The starting design is a 68-residue helical minibinder, and it has no reliably predicted position on its target, a GntR-type helix-turn-helix domain protein from Lachnospiraceae. Every structure and effect described here comes from computational prediction, and none has been measured.

Target sequence: MNKKLEIIINFKTSVPFYEQIVNQIKASILNRELDDGELLPSVRTLAKELEISILTVQKAFESLRQEGIIESVVGKGNYVKYDYIHKIEDEDIQSFESRIESIVREAKKRNLSENELINLVRLFYCD

Starting binder sequence: PPALRGRRYSRAELVRLFQEAPREFAARQRAAGRDYGPRELERRFDESPEGRAFLEAFDAVDEAERRQ

Computed backbone of the complex, before any changes:
């Protein structure tokens, strides 16, 4: 399934253009609209497409690189960094697992059986 | 700065130099009584001698990396 990077610059806000680019690329990665290891458009290509300064896009990409979100590969360009995506996913999963553990602990205190808890989960999946 | 012309820079050196230049440019415009919005400031920096030097320097680094 092909995912498309789509960036829209708001010229009427006080938010710097480079920051808008950074935020939208981060959002695309978190929403999995950009795949891990995906090659980003070149700085010049993106600047032309967005009709903004090349140096603005360069600043955005350097900010992303400094945060560890993308990696520059000699001769190839800028790629979404694999470790960043997995780090975010692992943290989300761990938080979810902690919440489930807490629910199970409370269920056990109320003498709810495993089957009764599973049936409750199935009920919410049917909404 | 204008001193960028004719010198080779690593990407790290160039990025470090670039971090301050747009802010200093904007401050100079404000000190001169010019209160440009962000879009106008970026355009004017790009067209300035310093902005052109950065564009050339980034092009040179990109070309050198492509040859490796």
């Amino acid at each position: 399934m092909n995912k498309k990077l789509e960036i829209i610059i708001n010229f009427k806000t006080s938010v710097p253009f480079y920051e808008q680019i950074v935020n939208q690329i981060k959002a695309s990665i978190l929403n999995r609209e950009l795949d891990d290891g995906e090659l980003l458009p070149s700085v010049r290509t993106l600047a032309k497409e967005l009709e903004i300064s090349i140096l603005t896009v360069q600043k955005a990409f350097e900010s992303l690189r400094q945060e560890g979100i993308i990696e520059s590969v000699v001769g190839k360009g800028n790629y979404v960094k694999y470790d960043y995506i997995h780090k975010i996913e692992d943290e989300d999963i761990q938080s979810f697992e902690s919440r489930i553990e807490s629910i199970v602990r409370e269920a056990k205190k109320r003498n709810l059986s495993e089957n009764e808890l599973i049936n409750l989960v199935r009920l919410f999946y049917c909404d | 700065p204008p001193a960028l012309r004719g010198r080779r820079y690593s990407r790290a050196e160039l990025v470090r130099l670039f971090q301050e230049a747009p802010r200093e440019f904007a401050a100079r415009q404000r000190a001169a009584g010019r209160d440009y919005g962000p879009r106008e400031l970026e355009r004017r920096f790009d067209e300035s001698p310093e902005g052109r030097a950065f564009l050339e320097a980034f092009d040179a680094v990109d070309e050198a990396e492509r040859r490796q």

Mutations are always in the binder. Each variant is made from, and compared with, the parent, meaning the best design up to that point.

## Variant 1: D46E

No effect on affinity is expected from D46E. The mutation lengthens an acidic side chain in helix 2 by one methylene and keeps its charge. The binder has no dependable pose before or after, so there are no contacts to compare, and the starting design remains the parent.

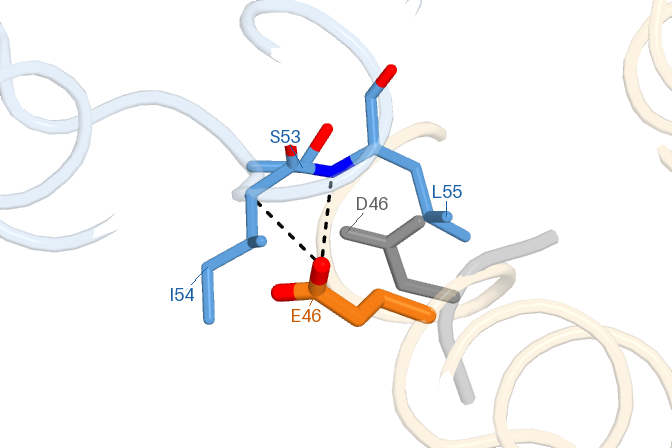
D46E is shown with the old side chain in gray, the new one in orange, and target S53, I54 and L55 in blue. Here and below, any dashes link polar atoms that lie close in one sampled model; some don't hold up in repeat predictions, and the text doesn't count them.

## Variant 2: R11K and D46E

With R11K and D46E, the design likely ranks above the parent as a binder. It now has a defined pose, in which E46 lies against target S53 and I54 and hydrogen bonds to the backbone of target I54 and L55. A carboxylate is a natural partner for exposed backbone NH groups. K11, in helix 1, only grazes target Q58 and E62, yet D46E alone made no difference, so the lysine appears to matter, by itself or together with E46. Both mutations are carried forward.

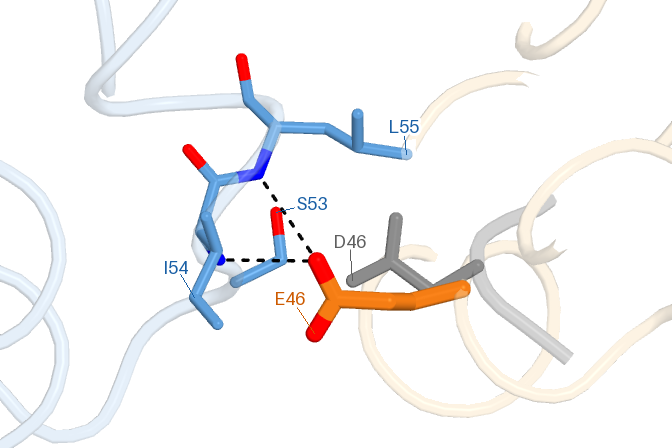
D46E is shown beside target S53, I54 and L55.

## Variant 3: P22Y and D35E

The binder carrying P22Y and D35E is predicted to far outperform the parent in binding the target. Neither position 22 in helix 1 nor position 35 in a loop holds a consistent target contact, before or after. Elsewhere, binder Q19 now meets target K59, and binder E46 gains packing against target L55. The effect may be indirect, but the contacts do not reveal how, or which mutation is responsible. Both are kept.

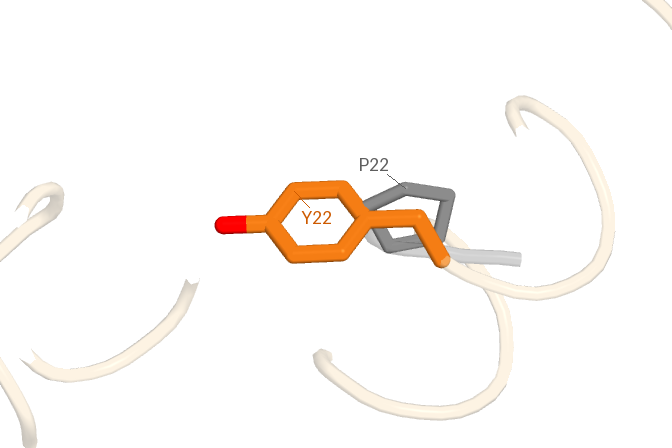
P22Y is shown, with no target residue near enough to draw.

## Variant 4: E42D and F58R

The E42D and F58R variant is expected to bind far less strongly than the parent, and its placement becomes uncertain. In the parent, E42 in helix 2 rests against target F17 and T56 and hydrogen bonds to target S53 and T56, while F58 in helix 3 covers target L55 and Q58. Aspartate may fall short of those hydroxyls, and arginine puts a charge against a leucine. Either could explain the loss.

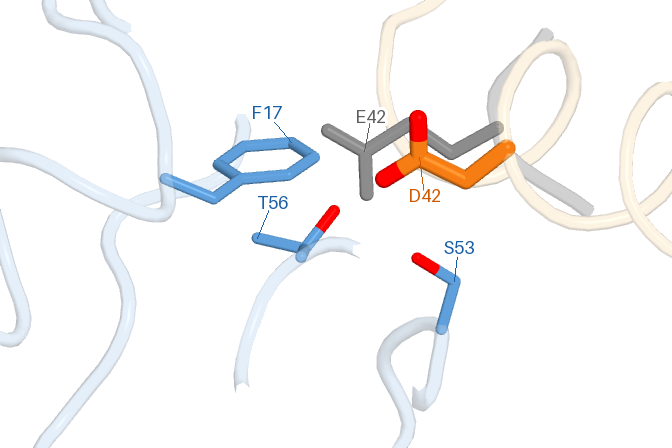
E42D is overlaid on the parent's pose, near target F17, S53 and T56.

## Variant 5: K11R

Modelled target engagement with K11R is reduced relative to the parent. This return to the starting residue trades the lysine's glancing contact with target Q58 and E62 for an arginine close to target R65. Repulsion between the positive charges is a plausible cause, and it fits the earlier gain when R11K accompanied D46E. K11 stays.

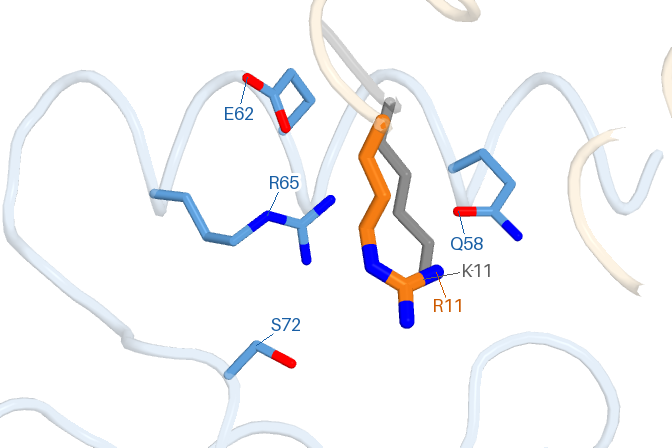
K11R is shown with target Q58, E62, R65 and S72.

## Variant 6: F54Y and D59F

The predicted effect of F54Y and D59F on affinity is strongly detrimental. In the parent's helix 3, F54 touches target L55 and D59 forms a salt bridge with target R44, whereas the variant has no settled pose. Phenylalanine cannot replace the charge pair, and tyrosine adds a hydroxyl at a nonpolar contact, but their shares in the loss cannot be separated.

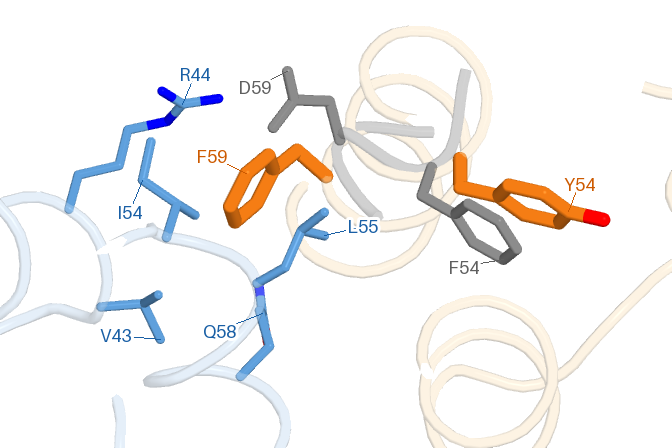
D59F and F54Y are overlaid on the parent's pose, with target V43, R44, I54, L55 and Q58.

## Variant 7: E42R

With E42R, the binder likely ranks far below the parent, and it no longer docks reliably. This single mutation shows that position 42 matters in its own right. Glutamate can accept hydrogen bonds from the hydroxyls of target S53 and T56. Arginine is longer, positive and a hydrogen bond donor, so it probably cannot fill the same role.

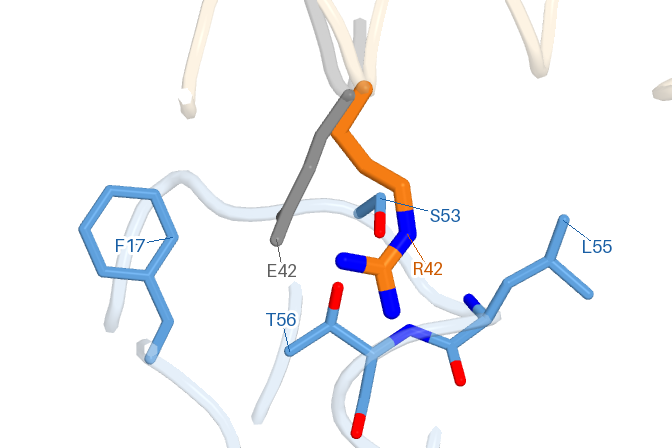
E42R is placed on the parent's pose, among target F17, S53, L55 and T56.

## Variant 8: F58S and R66V

Carrying F58S and R66V, the binder is computed to underperform the parent by a wide margin. No clear pose remains. Both sites are in helix 3, where the parent's F58 lies against target L55 and Q58 and its R66 merely brushes target V74. Replacing the ring with a small polar serine is the likelier cause, though that is an inference from the contacts.

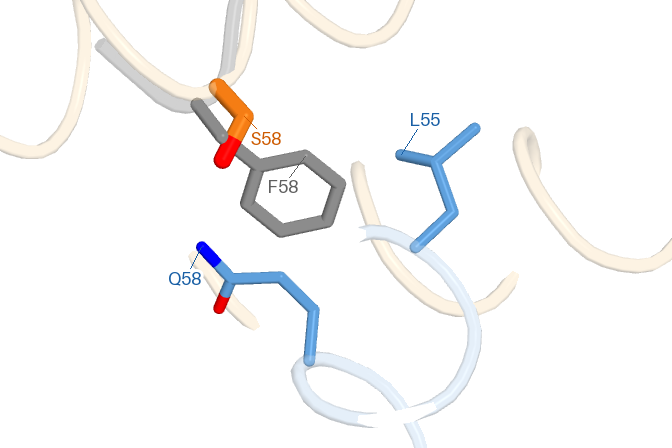
F58S is overlaid on the parent's pose, beside target L55 and Q58.

## Variant 9: R39A and E42D

For R39A with E42D, predicted binding is much weaker than the parent's, and the pose is unresolved. The parent's R39, in helix 2, lies along target F11 and F17 and engages target E51 through both a salt bridge and a backbone hydrogen bond. Alanine has neither the reach nor the charge for this. E42D again shortens the acid facing target S53 and T56, so both mutations are suspects.

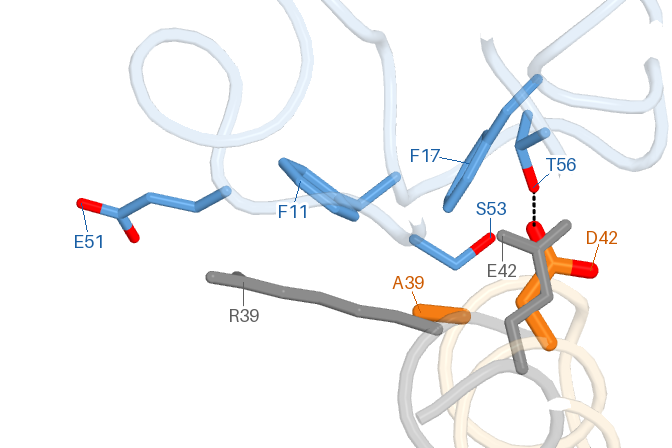
E42D and R39A are shown with target F11, F17, E51, S53 and T56.

## Variant 10: F18R and E65Y

With F18R and E65Y, computed target engagement is greatly reduced relative to the parent. F18, in helix 1, had packed against target L55 and K59, while E65, in helix 3, had only skimmed target V74. The variant cannot be placed with confidence. An arginine would seem ill suited next to a leucine and a positive lysine, although a contribution from E65Y cannot be excluded.

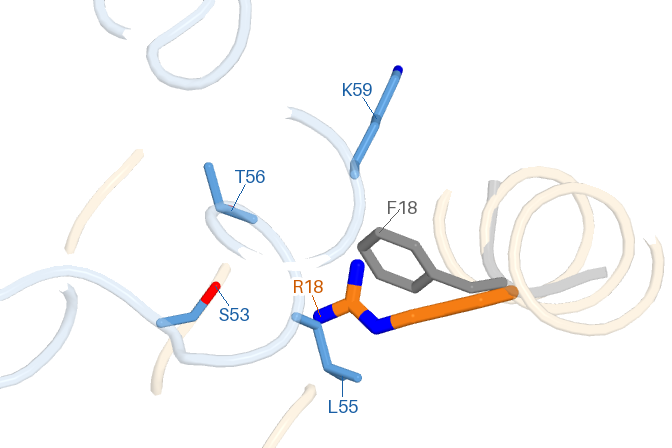
F18R is placed on the parent's pose, near target S53, L55, T56 and K59.

## Variant 11: E42M and F58L

The expected effect of E42M and F58L on affinity is severely detrimental, and no trustworthy pose is found. Methionine has roughly the reach of glutamate but lacks the carboxylate that bonds to target S53 and T56. Leucine keeps binder position 58 nonpolar but offers target L55 and Q58 a smaller, differently shaped surface. Keeping only length at one site and hydrophobicity at the other appears insufficient.

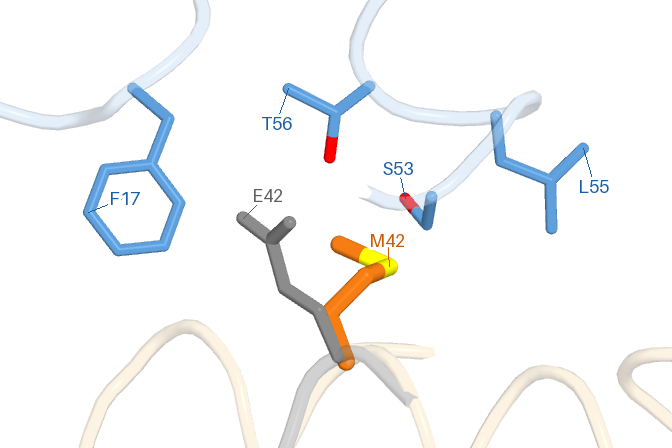
E42M is overlaid on the parent's pose, with target F17, S53, L55 and T56.

## Variant 12: Q19W

With Q19W, the design likely ranks far below the parent as a binder. The parent's Q19, in helix 1, rests against target K59, and with tryptophan there the binder loses its defined position. A large, rigid ring may not fit where a slim, flexible polar side chain meets the lysine.

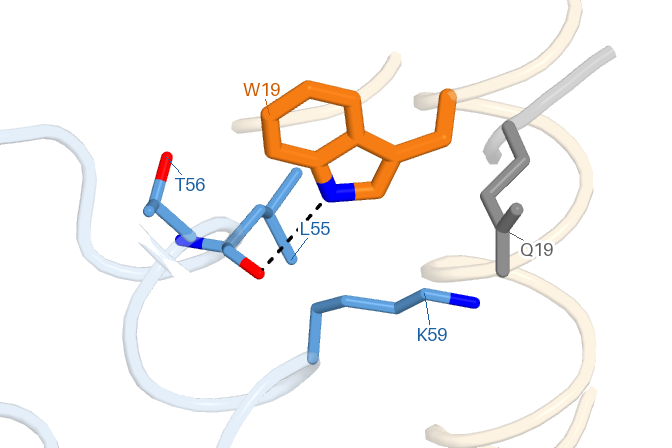
Q19W is shown near target L55, T56 and K59.

## Variant 13: L55G and D59M

The binder bearing L55G and D59M is predicted to fall far short of the parent, and its docking is uncertain. Glycine removes the side chain with which binder L55 contacts target I54 and L55, and it may also loosen helix 3. Methionine gives up the salt bridge from binder D59 to target R44. As in variant 6, D59 changes alongside a nonpolar contact, so its own importance remains open.

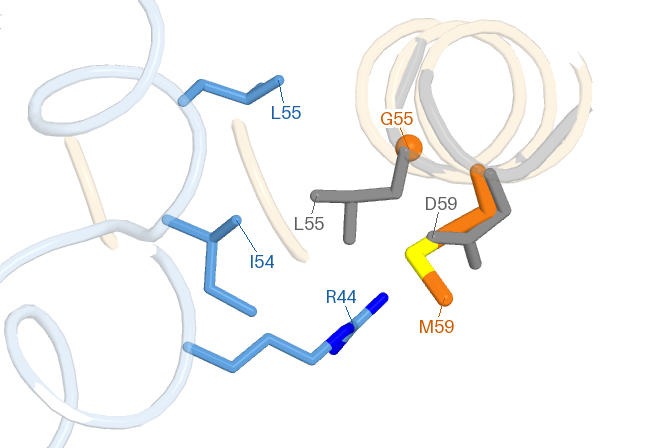
L55G and D59M are placed on the parent's pose, with target R44, I54 and L55.

## Variant 14: R39A and F58R

The R39A and F58R variant is modelled as binding far less strongly than the parent, with no dependable pose. It removes the helix 2 arginine that met target F11, F17 and E51, and the helix 3 ring that met target L55 and Q58. Each mutation has already appeared in another unfavorable pair, which is suggestive but isolates neither.

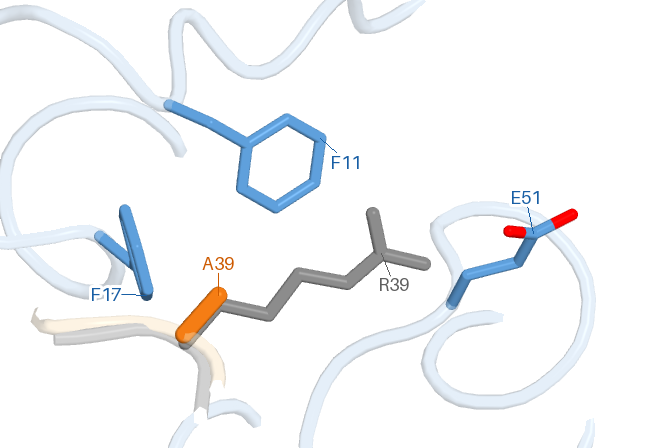
R39A is overlaid on the parent's pose, near target F11, F17 and E51.

## Variant 15: E42K

Predicted target engagement with E42K is sharply reduced relative to the parent, and the pose again becomes undefined. Like arginine, a charged lysine cannot accept hydrogen bonds from target S53 and T56. These single mutations together suggest that this site suits an acceptor and does not tolerate a long basic side chain.

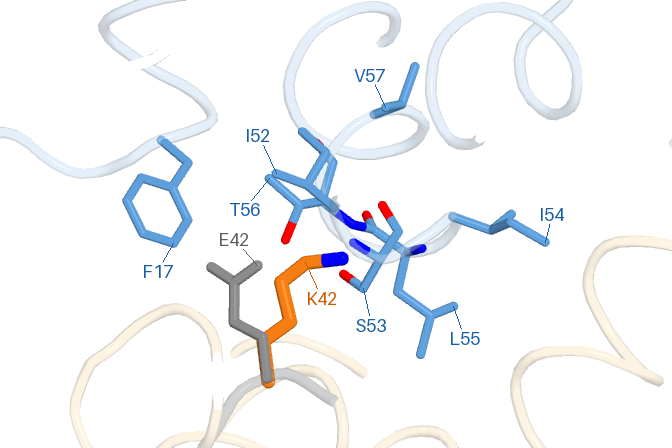
E42K is placed on the parent's pose, with target F17 and the target stretch from I52 to V57.

## Variant 16: Q19D

The predicted effect of Q19D on affinity is beneficial. Aspartate keeps the packing that glutamine had against target K59 and adds a salt bridge to it. In helix 2, binder E42 also gains packing against target S53 and a hydrogen bond to its backbone. The new charge pair is the simplest explanation, perhaps helped by closer seating of helix 2. Q19D is carried forward.

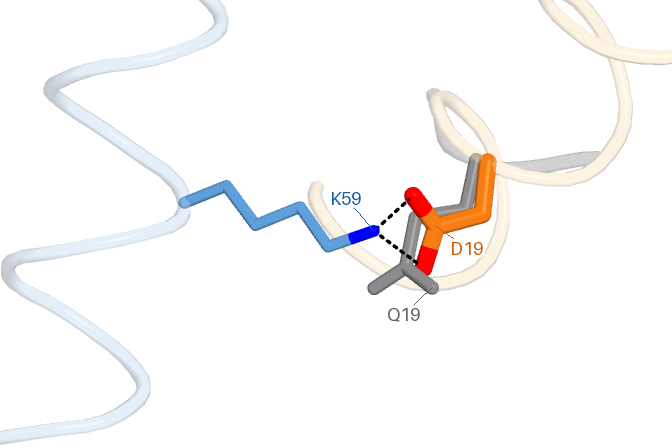
Q19D is shown beside target K59.

## Variant 17: D19K

With D19K, the binder likely ranks far below its new parent. The acid that paired with target K59 becomes a like charge, and no reliable pose survives. Repulsion is a reasonable inference, since the predictions at this position favor aspartate over glutamine and strongly disfavor lysine. The tryptophan result suggests that size matters too.

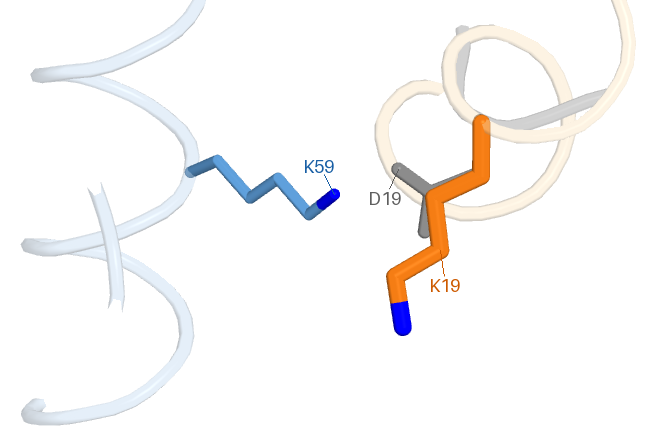
D19K is shown beside target K59.

## Variant 18: E46R

The binder carrying E46R is expected to underperform the parent greatly. It still docks, with R46 touching target S53 and hydrogen bonding to the backbone of target E51, but the glutamate's packing and backbone bonds at target I54 and L55 are gone.

The rest of the interface shifts as well. Binder K11 and V15 gain packing against target Q58, as does binder F18 against target S53. Meanwhile binder V15 leaves target E62, binder F18 leaves target K59, and binder R39 leaves target F17. The new contacts apparently do not compensate for those lost.

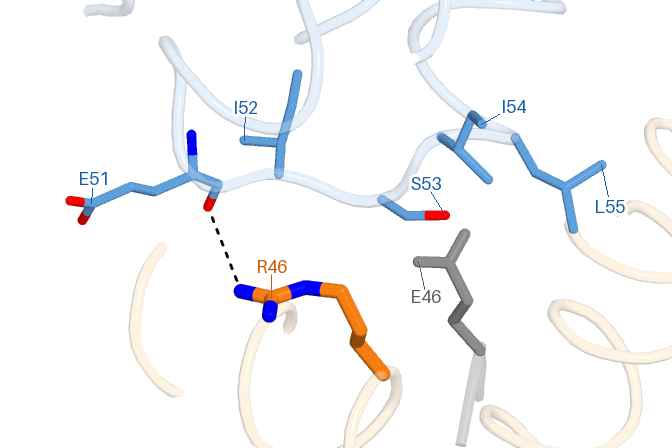
E46R is shown with target E51, I52, S53, I54 and L55.

## Variant 19: F54R

For F54R, computed binding is much weaker than the parent's, and the binder has no clear placement. The parent's F54 contacts target L55, as do several neighboring nonpolar side chains. Arginine probably disrupts this cluster by bringing in a charge that is costly to bury. The earlier pair containing F54Y is also consistent with a preference for a nonpolar ring.

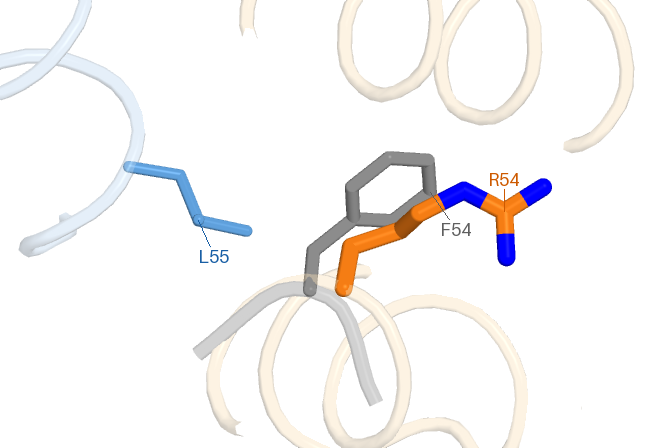
F54R is overlaid on the parent's pose, beside target L55.

## The resulting design and what the target favors

The best design is variant 16, which carries R11K, Q19D, P22Y, D35E and D46E. It is predicted to bind far better than the starting design, through a confidently modelled interface.

Final binder sequence: PPALRGRRYSKAELVRLFDEAYREFAARQRAAGREYGPRELERRFEESPEGRAFLEAFDAVDEAERRQ

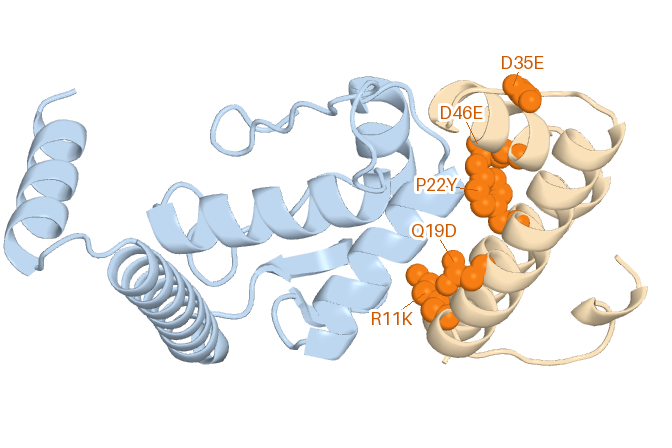
The whole final complex is shown with the target in pale blue, the binder in pale orange, and side chains that differ from the start as orange spheres.

The predictions favor a nonpolar cluster around target L55, supplied by binder F18, F45, F54, L55 and F58. Every variant that alters this cluster is predicted to bind far worse. Only F54 is tested alone, however, and F45 is never changed, so the evidence is stronger for the group than for each member.

Beside that cluster, they favor glutamates at binder positions 42 and 46. E42 hydrogen bonds to target S53 and T56, and E46 to the backbone of target I54 and L55, where a target loop turns into a helix. The start of a helix exposes NH groups and carries a partial positive charge, which probably explains why acids suit it.

Around the edge, the favored charges complement the target's. A small acid at binder position 19, facing target K59, has the most direct support. Binder D59 pairs with target R44, and binder R39 pairs with target E51 while lying on target F11 and F17, though both are tested only in double mutants. Binder V15, against target K59 and E62, and binder P38, against target F17, add untested packing. Lysine is preferred to arginine at binder position 11, near target R65, and binder Y22 and E35 are worth keeping together even though their benefit is unexplained.

The predictions argue most clearly against basic residues at binder positions 19, 42, 46 and 54, and against a bulky ring at 19. With less certainty about the individual positions, they also disfavor shortening binder E42, removing the salt bridges, and making the side chains around target L55 smaller or more polar.